Side-chain replacements in a minibinder against UPF0311 protein JO328_15160

The target is UPF0311 protein JO328_15160 from a Hyphomicrobiales bacterium.

Target sequence: MAEIKTELLFKIVLEVPSILDLGETPYGSRRIARVGGGTFEGPKMKGRVLDGGGDWLLLRRDGVLQLDVRLTLETEDKQHVYMTYRGYRHGPKDVIDRLNRGEAVEPSLYYFRATPYFETASQKYTWLNGICAVATGLREPSGPTYHVFQVL

Starting binder sequence: MSLEEYISESWKYAKPYYNKAKKKAGLKDGELKKALKKLKKKPSIENFEELYKEFKKALSKKKDKKYKKEAKKAISAFNNALQGQKEYKRKN

Structure prediction before any mutation:
């Protein structure tokens, strides 16, 4: 039976200074969250999230929240990594309502997953250009947190 | 639960970030106290937005950057709470 093995790449915490709510569109409820900063830290790399990124969120009519994120990471040694991810968050209505009001909710009660991709011109971090990754998300009032895992 | 109850609960979870930033930055009560009293008397998205607006206004008057970390977390918490409230209103 085939298995997927993973290893923690880093934990990333995002700062969201503003959210533009476009309201109901033909595609669903559209929100655009500005990413103004943040930090990431892991065994092989750490640093900060640059201003200028965003999350083009879509809340579908079936209750699935789609994430569509573009970020620039700056490592401690000043290398730049373009990080993108798409993902999904959903769960029972009552669980999502609790999350949305800021309540701490056991992660096993809902689904929050993403698939990151990386791009860099850095020779030191060029190995990022050829990996697959997965992430788990955690919603906190101060901003979202993700644990990002490299698929081995 | 009603929208008013939901907004009250939403404030409960944002309040610690607000309090920490307010204390760290030394923000005066003044307009903040008025906005908070209004929100507690009538929980509504409009009154929550008013508190958030006054909070940002009070921060903009401070030149000291010692509170920058706490302020960023509080701003994020306000934005997160408002979006949850709007989503709840839309769905209910």

All structures and outcomes here are computed predictions, not experimental measurements.

The first mutant, Q83K, is compared with the starting design, our reference until something outperforms it. Gln83, in the binder's fourth helix, rests against target Ile19 and Arg31. This variant's engagement with the target likely fades sharply. No reliable bound structure emerges, perhaps because lysine brings a positive charge up against Arg31.

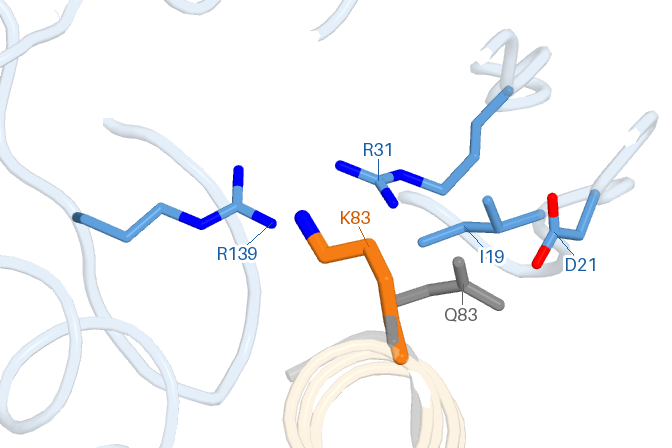
Q83K near target Ile19, Asp21 and Arg31, with the old side chain gray, the new one orange and target residues blue. Dashes in these pictures mark polar contacts in a single prediction; the description keeps to bonds found in a majority of the models.

E9Y replaces a glutamate in the binder's first helix that only grazes target Arg101. Predicted affinity goes down steeply, and the binder has no dependable placement. Losing a negative charge near the arginine may matter, but so slight a contact explains little.

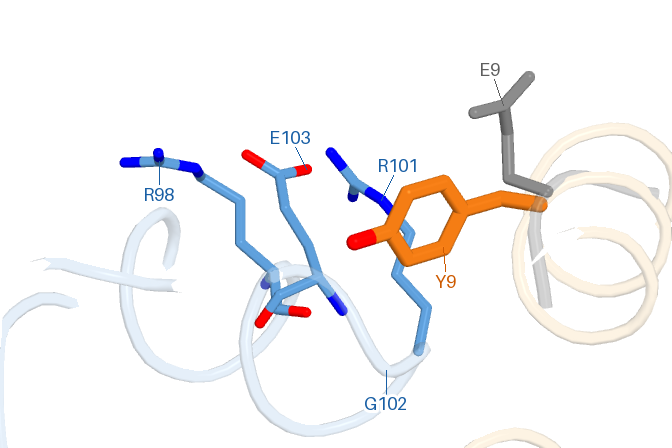
E9Y laid onto the earlier design's pose, near target Arg98, Arg101 and Glu103.

S76L changes a fourth-helix serine that hydrogen-bonds to the backbone of target Val16 and Ser142. Modelled binding worsens. Leucine touches Val16 but forms neither bond, and binder Ala77 loses its hold on target Pro141. The site seems to suit a small hydroxyl that can reach backbone groups.

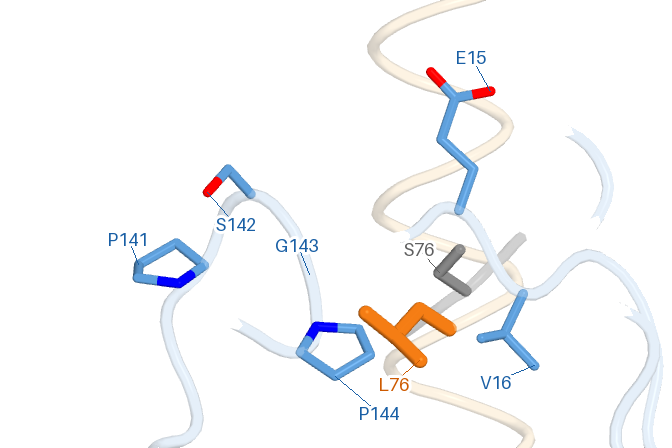
S76L among target Val16, Pro141 and Ser142.

Y13D removes a first-helix ring that lies against Gly102 and Glu103 in a target loop. The variant's engagement likely weakens greatly. No trustworthy complex is found, and repulsion between the new aspartate and Glu103 is a plausible cause.

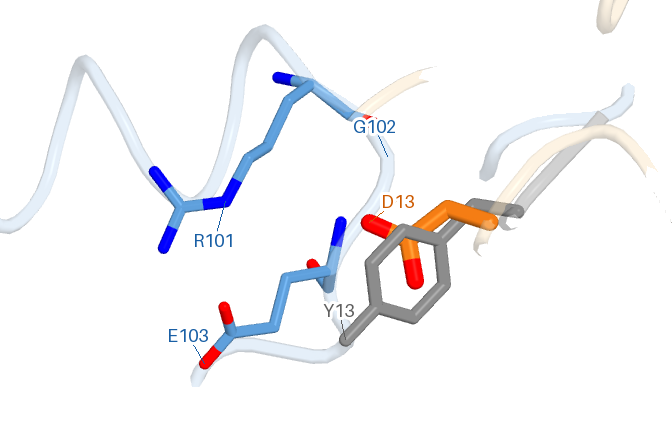
Y13D beside target Arg101, Gly102 and Glu103.

K86P alters a fourth-helix lysine that just brushes target Asp21. Predicted affinity drops heavily, with no convincing bound arrangement. Proline lacks the backbone hydrogen that a helix needs, so it may distort the segment carrying many of the binder's contacts.

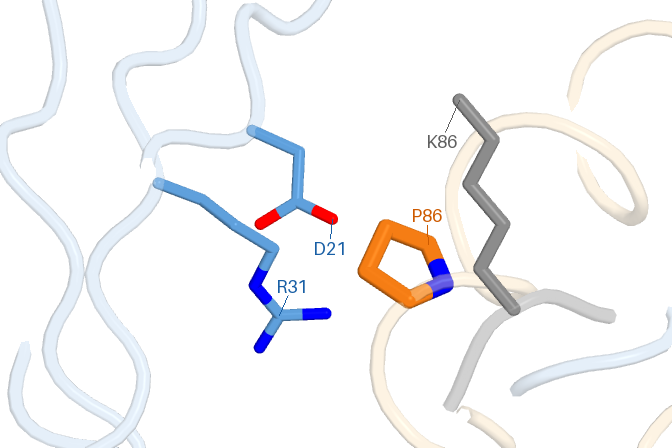
K86P near target Asp21 and Arg31.

Y13N returns to the binder tyrosine lying on target Gly102 and Glu103. Computed binding improves, and this mutant becomes the reference. Asparagine still touches Gly102 and adds a hydrogen bond to the backbone of target Arg101. It is about the size of aspartate but is neutral and can donate a hydrogen bond, which probably explains their different fates.

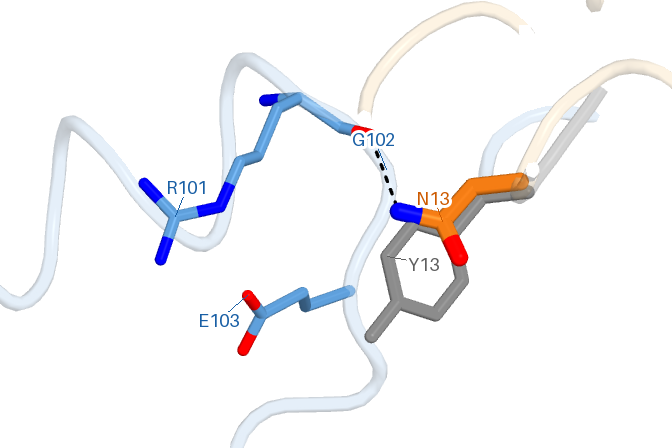
Y13N beside target Arg101, Gly102 and Glu103.

K72F replaces a fourth-helix lysine that forms a salt bridge with target Glu15. Engagement with the target likely fades. Phenylalanine only skims target Glu15 and Gly36, and binder Asn80 loses its hydrogen bond to target Arg139. The ring apparently offers too little to make up for the charge pair.

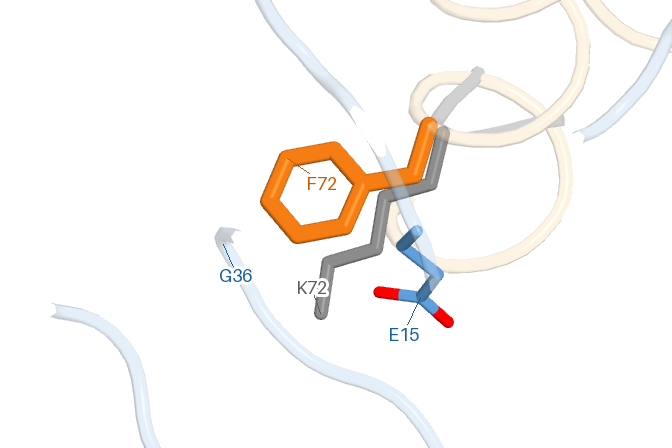
K72F near target Glu15 and Gly36.

The next mutant combines N13S and Y88L. Binder Asn13 bonds to the backbone of target Arg101, while Tyr88, in the fourth helix, leans on target Asp97. Predicted affinity goes far down, and no credible complex results. Serine may be too short for the bond, or leucine a poor partner for aspartate, but their effects cannot be separated.

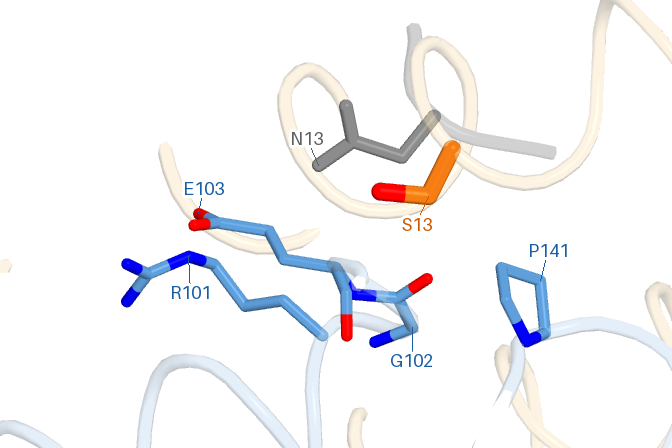
N13S near target Arg101, Gly102 and Glu103.

Y52K and K86E also arrive together. In the reference, third-helix Tyr52 hydrogen-bonds to the backbone of target Pro17, and Lys86 sits at the edge of target Asp21. Binding is predicted to worsen. Lys52 finds no lasting partner, Glu86 puts negative charge near Asp21, and binder Ser76 loses its bond to target Ser142. Either replacement could be responsible.

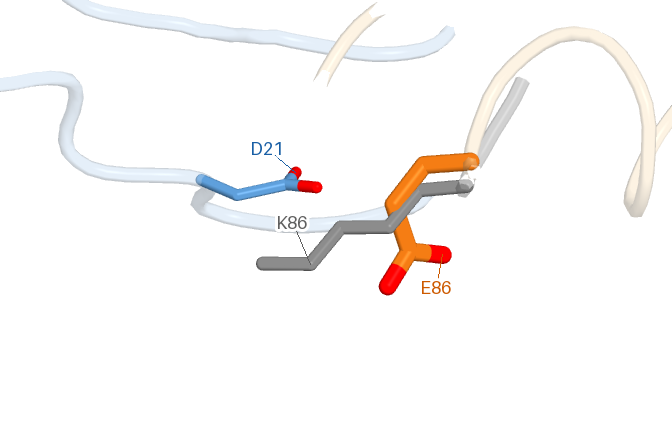
K86E beside target Asp21.

N13V is paired with A77F. Binder Asn13 holds the backbone of target Arg101, and fourth-helix Ala77 sits against target Pro141, sharing a backbone-to-backbone hydrogen bond with it. This variant's engagement likely falls away markedly. Valine touches target Gly102 without a hydrogen bond. Phenylalanine reaches Gly102 and Pro141, but the backbone bond goes, as does binder Ser76's bond to target Val16. The added hydrophobic contact seems a poor trade, though neither replacement can be blamed alone.

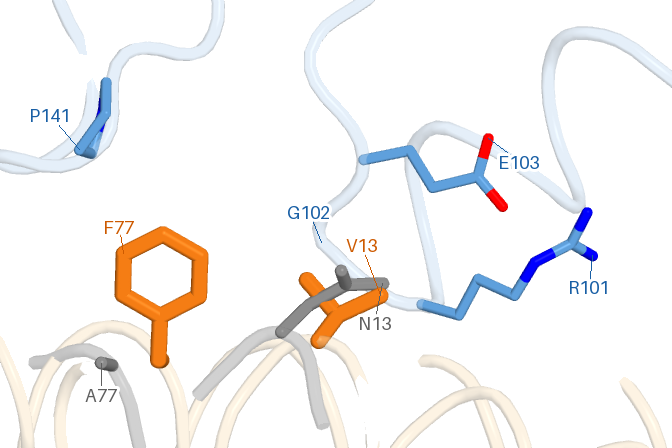
N13V and A77F near target Arg101, Gly102 and Pro141.

N79Y changes a fourth-helix asparagine that bonds to the backbone of target Val16 and Pro17 and touches Ser18 and Ile19. Predicted affinity plunges. Tyrosine lies across Pro17, Ser18 and Ile19 without those bonds, while binder Ser76 and Ala77 lose their bonds to target Ser142 and Pro141. The bulky ring may push the helix out of place.

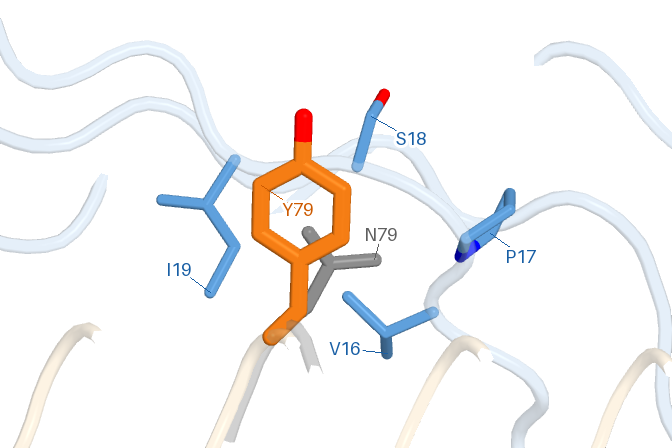
N79Y along target Val16, Pro17, Ser18 and Ile19.

E87D shortens a fourth-helix glutamate that forms a salt bridge with target Arg31, touches Leu59 and hydrogen-bonds to Asn100. Modelled binding improves, so the replacement joins Y13N in the reference. Aspartate keeps only the salt bridge, and binder Lys91 gains contact with target Lys93. A shorter side chain may hold the charge pair with less loss of freedom, but the contacts do not clearly explain the gain.

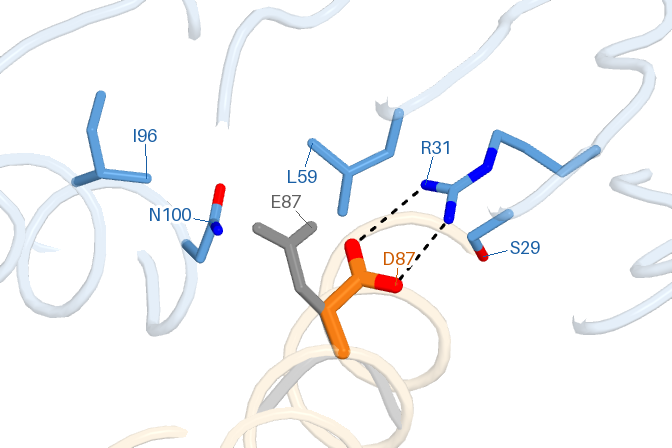
E87D near target Arg31, Leu59 and Asn100.

G84N adds a side chain where a fourth-helix glycine barely meets target Asn100. Engagement likely diminishes severely. The asparagine bonds to the backbone of Asn100, but binder Tyr6 gives up its backbone bonds to target Asp97 and Arg101 for one to Asn100. Filling this space appears to disturb better contacts nearby.

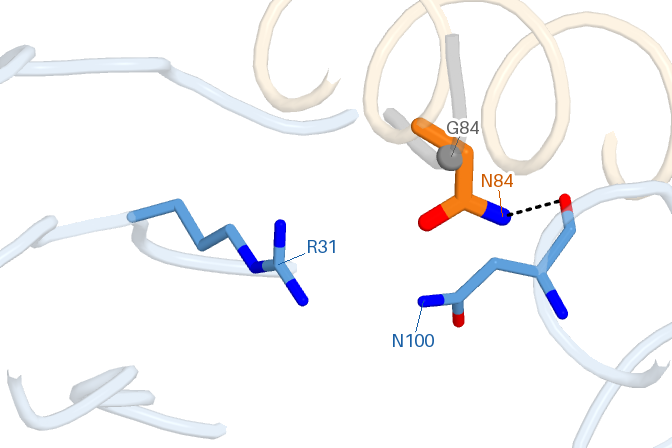
G84N near target Arg31 and Asn100.

E9F and D87R together remove two binder acids: Glu9, on the fringe of target Arg101, and Asp87, paired with target Arg31. Predicted affinity goes down sharply, and no reliable complex appears. Arginine facing Arg31 should be repelled, but an aromatic residue at position 9 has already fared badly alone, so both may contribute.

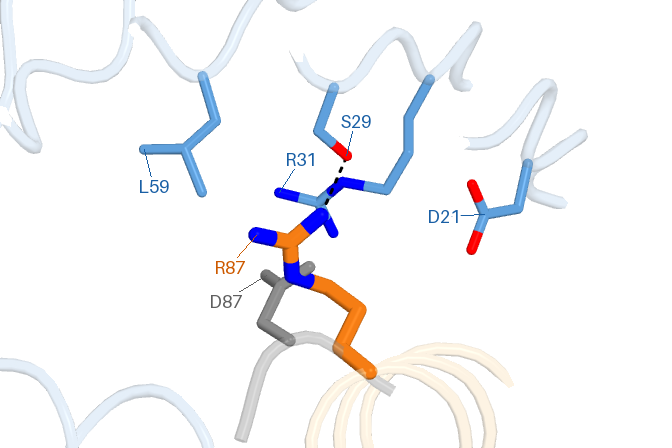
D87R near target Asp21, Arg31 and Leu59.

N79A and N80F replace neighboring asparagines in the binder's fourth helix. Asn79 bonds to the backbone of target Val16 and Pro17, while Asn80 bonds to target Arg139 and touches Pro141. Binding is predicted to improve, and both replacements enter the reference. Ala79 simply rests on target Ser18, whereas Phe80 spreads across target Leu99, Asn100, Arg139 and Pro141. Binder Tyr52 also regains its bond to Pro17. Burying the ring may outweigh the lost hydrogen bonds, with alanine avoiding the crowding suspected for tyrosine, but neither replacement is tested alone.

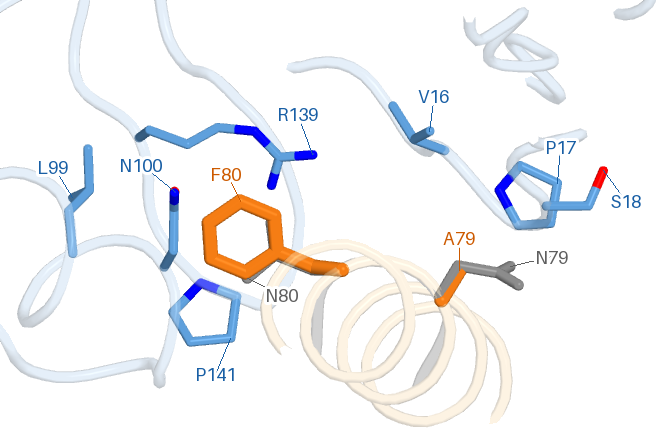
N79A and N80F near target Ser18, Leu99, Asn100, Arg139 and Pro141.

K72D reverses the charge of the binder lysine paired with target Glu15. The variant's engagement likely fades. Aspartate now sits against a like charge, binder Ala77 leaves target Pro141, and Phe80 shifts from target Leu99 toward Val16 and Ile19. Together with K72F, this suggests that the positive charge matters here.

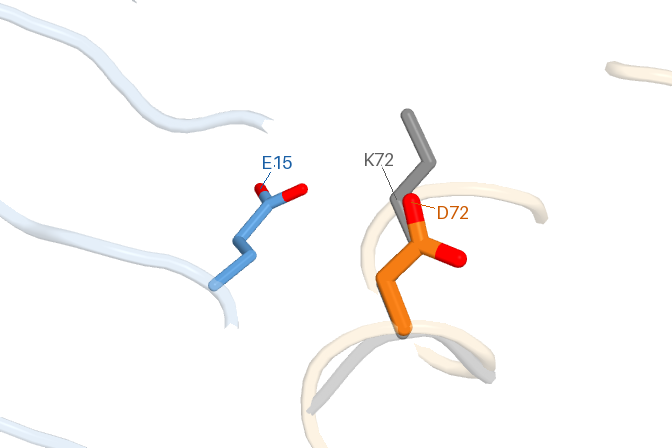
K72D beside target Glu15.

D87W puts a large ring in place of the binder aspartate paired with target Arg31. Predicted affinity goes down. Tryptophan contacts target Ser29 and Leu59, but the salt bridge disappears and binder Phe80 loses touch with target Leu99. Extra surface seems unable to stand in for an acid at this position.

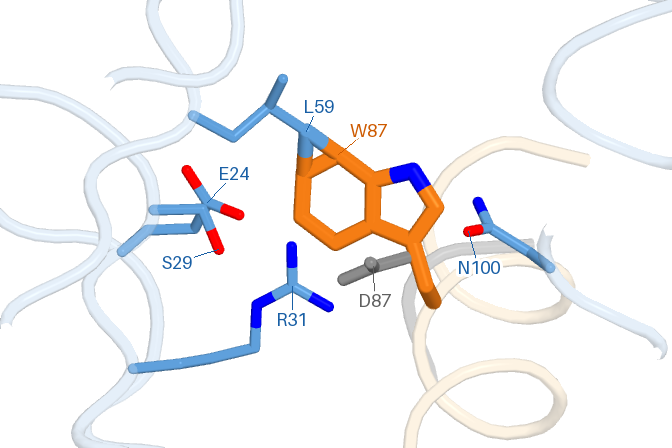
D87W near target Ser29, Arg31 and Leu59.

Q83M replaces the binder glutamine that now lies against target Ile19, Asp21 and Arg31. Computed binding worsens. Methionine touches the same residues, yet binder Ala77 loses target Pro141 and Phe80 slips off target Leu99. The local contacts give no clear reason, although a neutral amide may suit these charged surroundings better than either methionine or lysine.

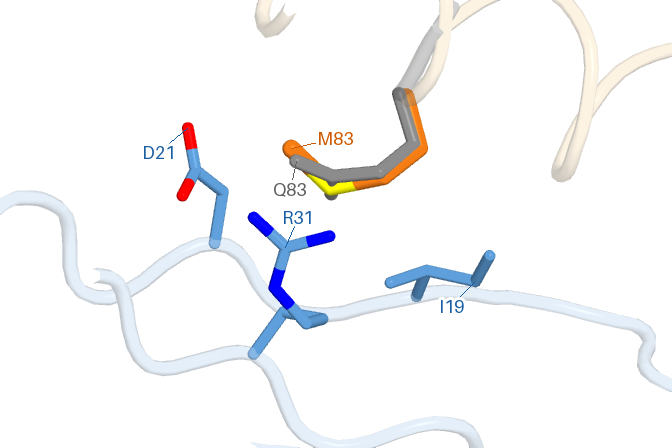
Q83M near target Ile19, Asp21 and Arg31.

The best design overall carries Y13N, N79A, N80F and E87D. It is predicted to bind far better than the starting design, and its interface is modelled with confidence.

Final binder sequence: MSLEEYISESWKNAKPYYNKAKKKAGLKDGELKKALKKLKKKPSIENFEELYKEFKKALSKKKDKKYKKEAKKAISAFAFALQGQKDYKRKN

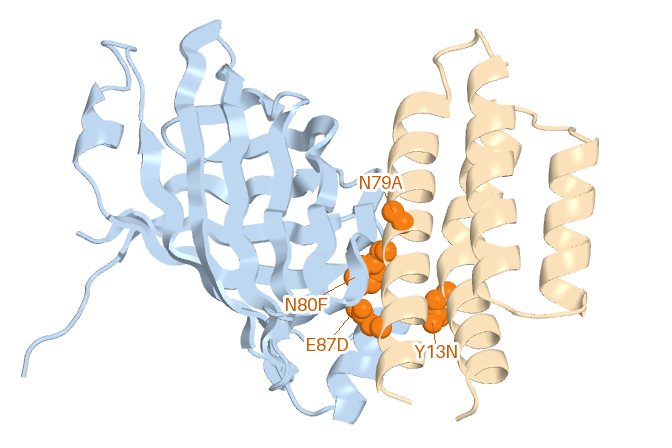
The whole final complex, with the target pale blue, the binder pale orange and side chains that differ from the start as orange spheres.

The predictions favor a binder whose fourth helix carries most of the interface, with complementary charges at separated points: lysine at 72 for target Glu15, and an acid at 87, preferably aspartate, for target Arg31. Between them, they favor serine at 76 to reach the target backbone, glutamine at 83 and glycine at 84. Phenylalanine at 80, lying on target Leu99, Asn100, Arg139 and Pro141, is favored in combination with alanine at 79. Alanine at 77 stays close to Pro141, a contact lost or weakened in several poorer mutants.

In the binder's first helix, the predictions favor asparagine at 13 for the backbone of target Arg101, alongside the unchanged Tyr6, which bonds to target Asp97 and Arg101. They argue against like charges facing target Glu15, Arg31 or Glu103, proline within the fourth helix, an aromatic residue in place of binder Glu9, and added bulk at binder positions 76, 79 and 84. On this target, a new contact tends to be predicted to help only when the neighboring ones largely survive it.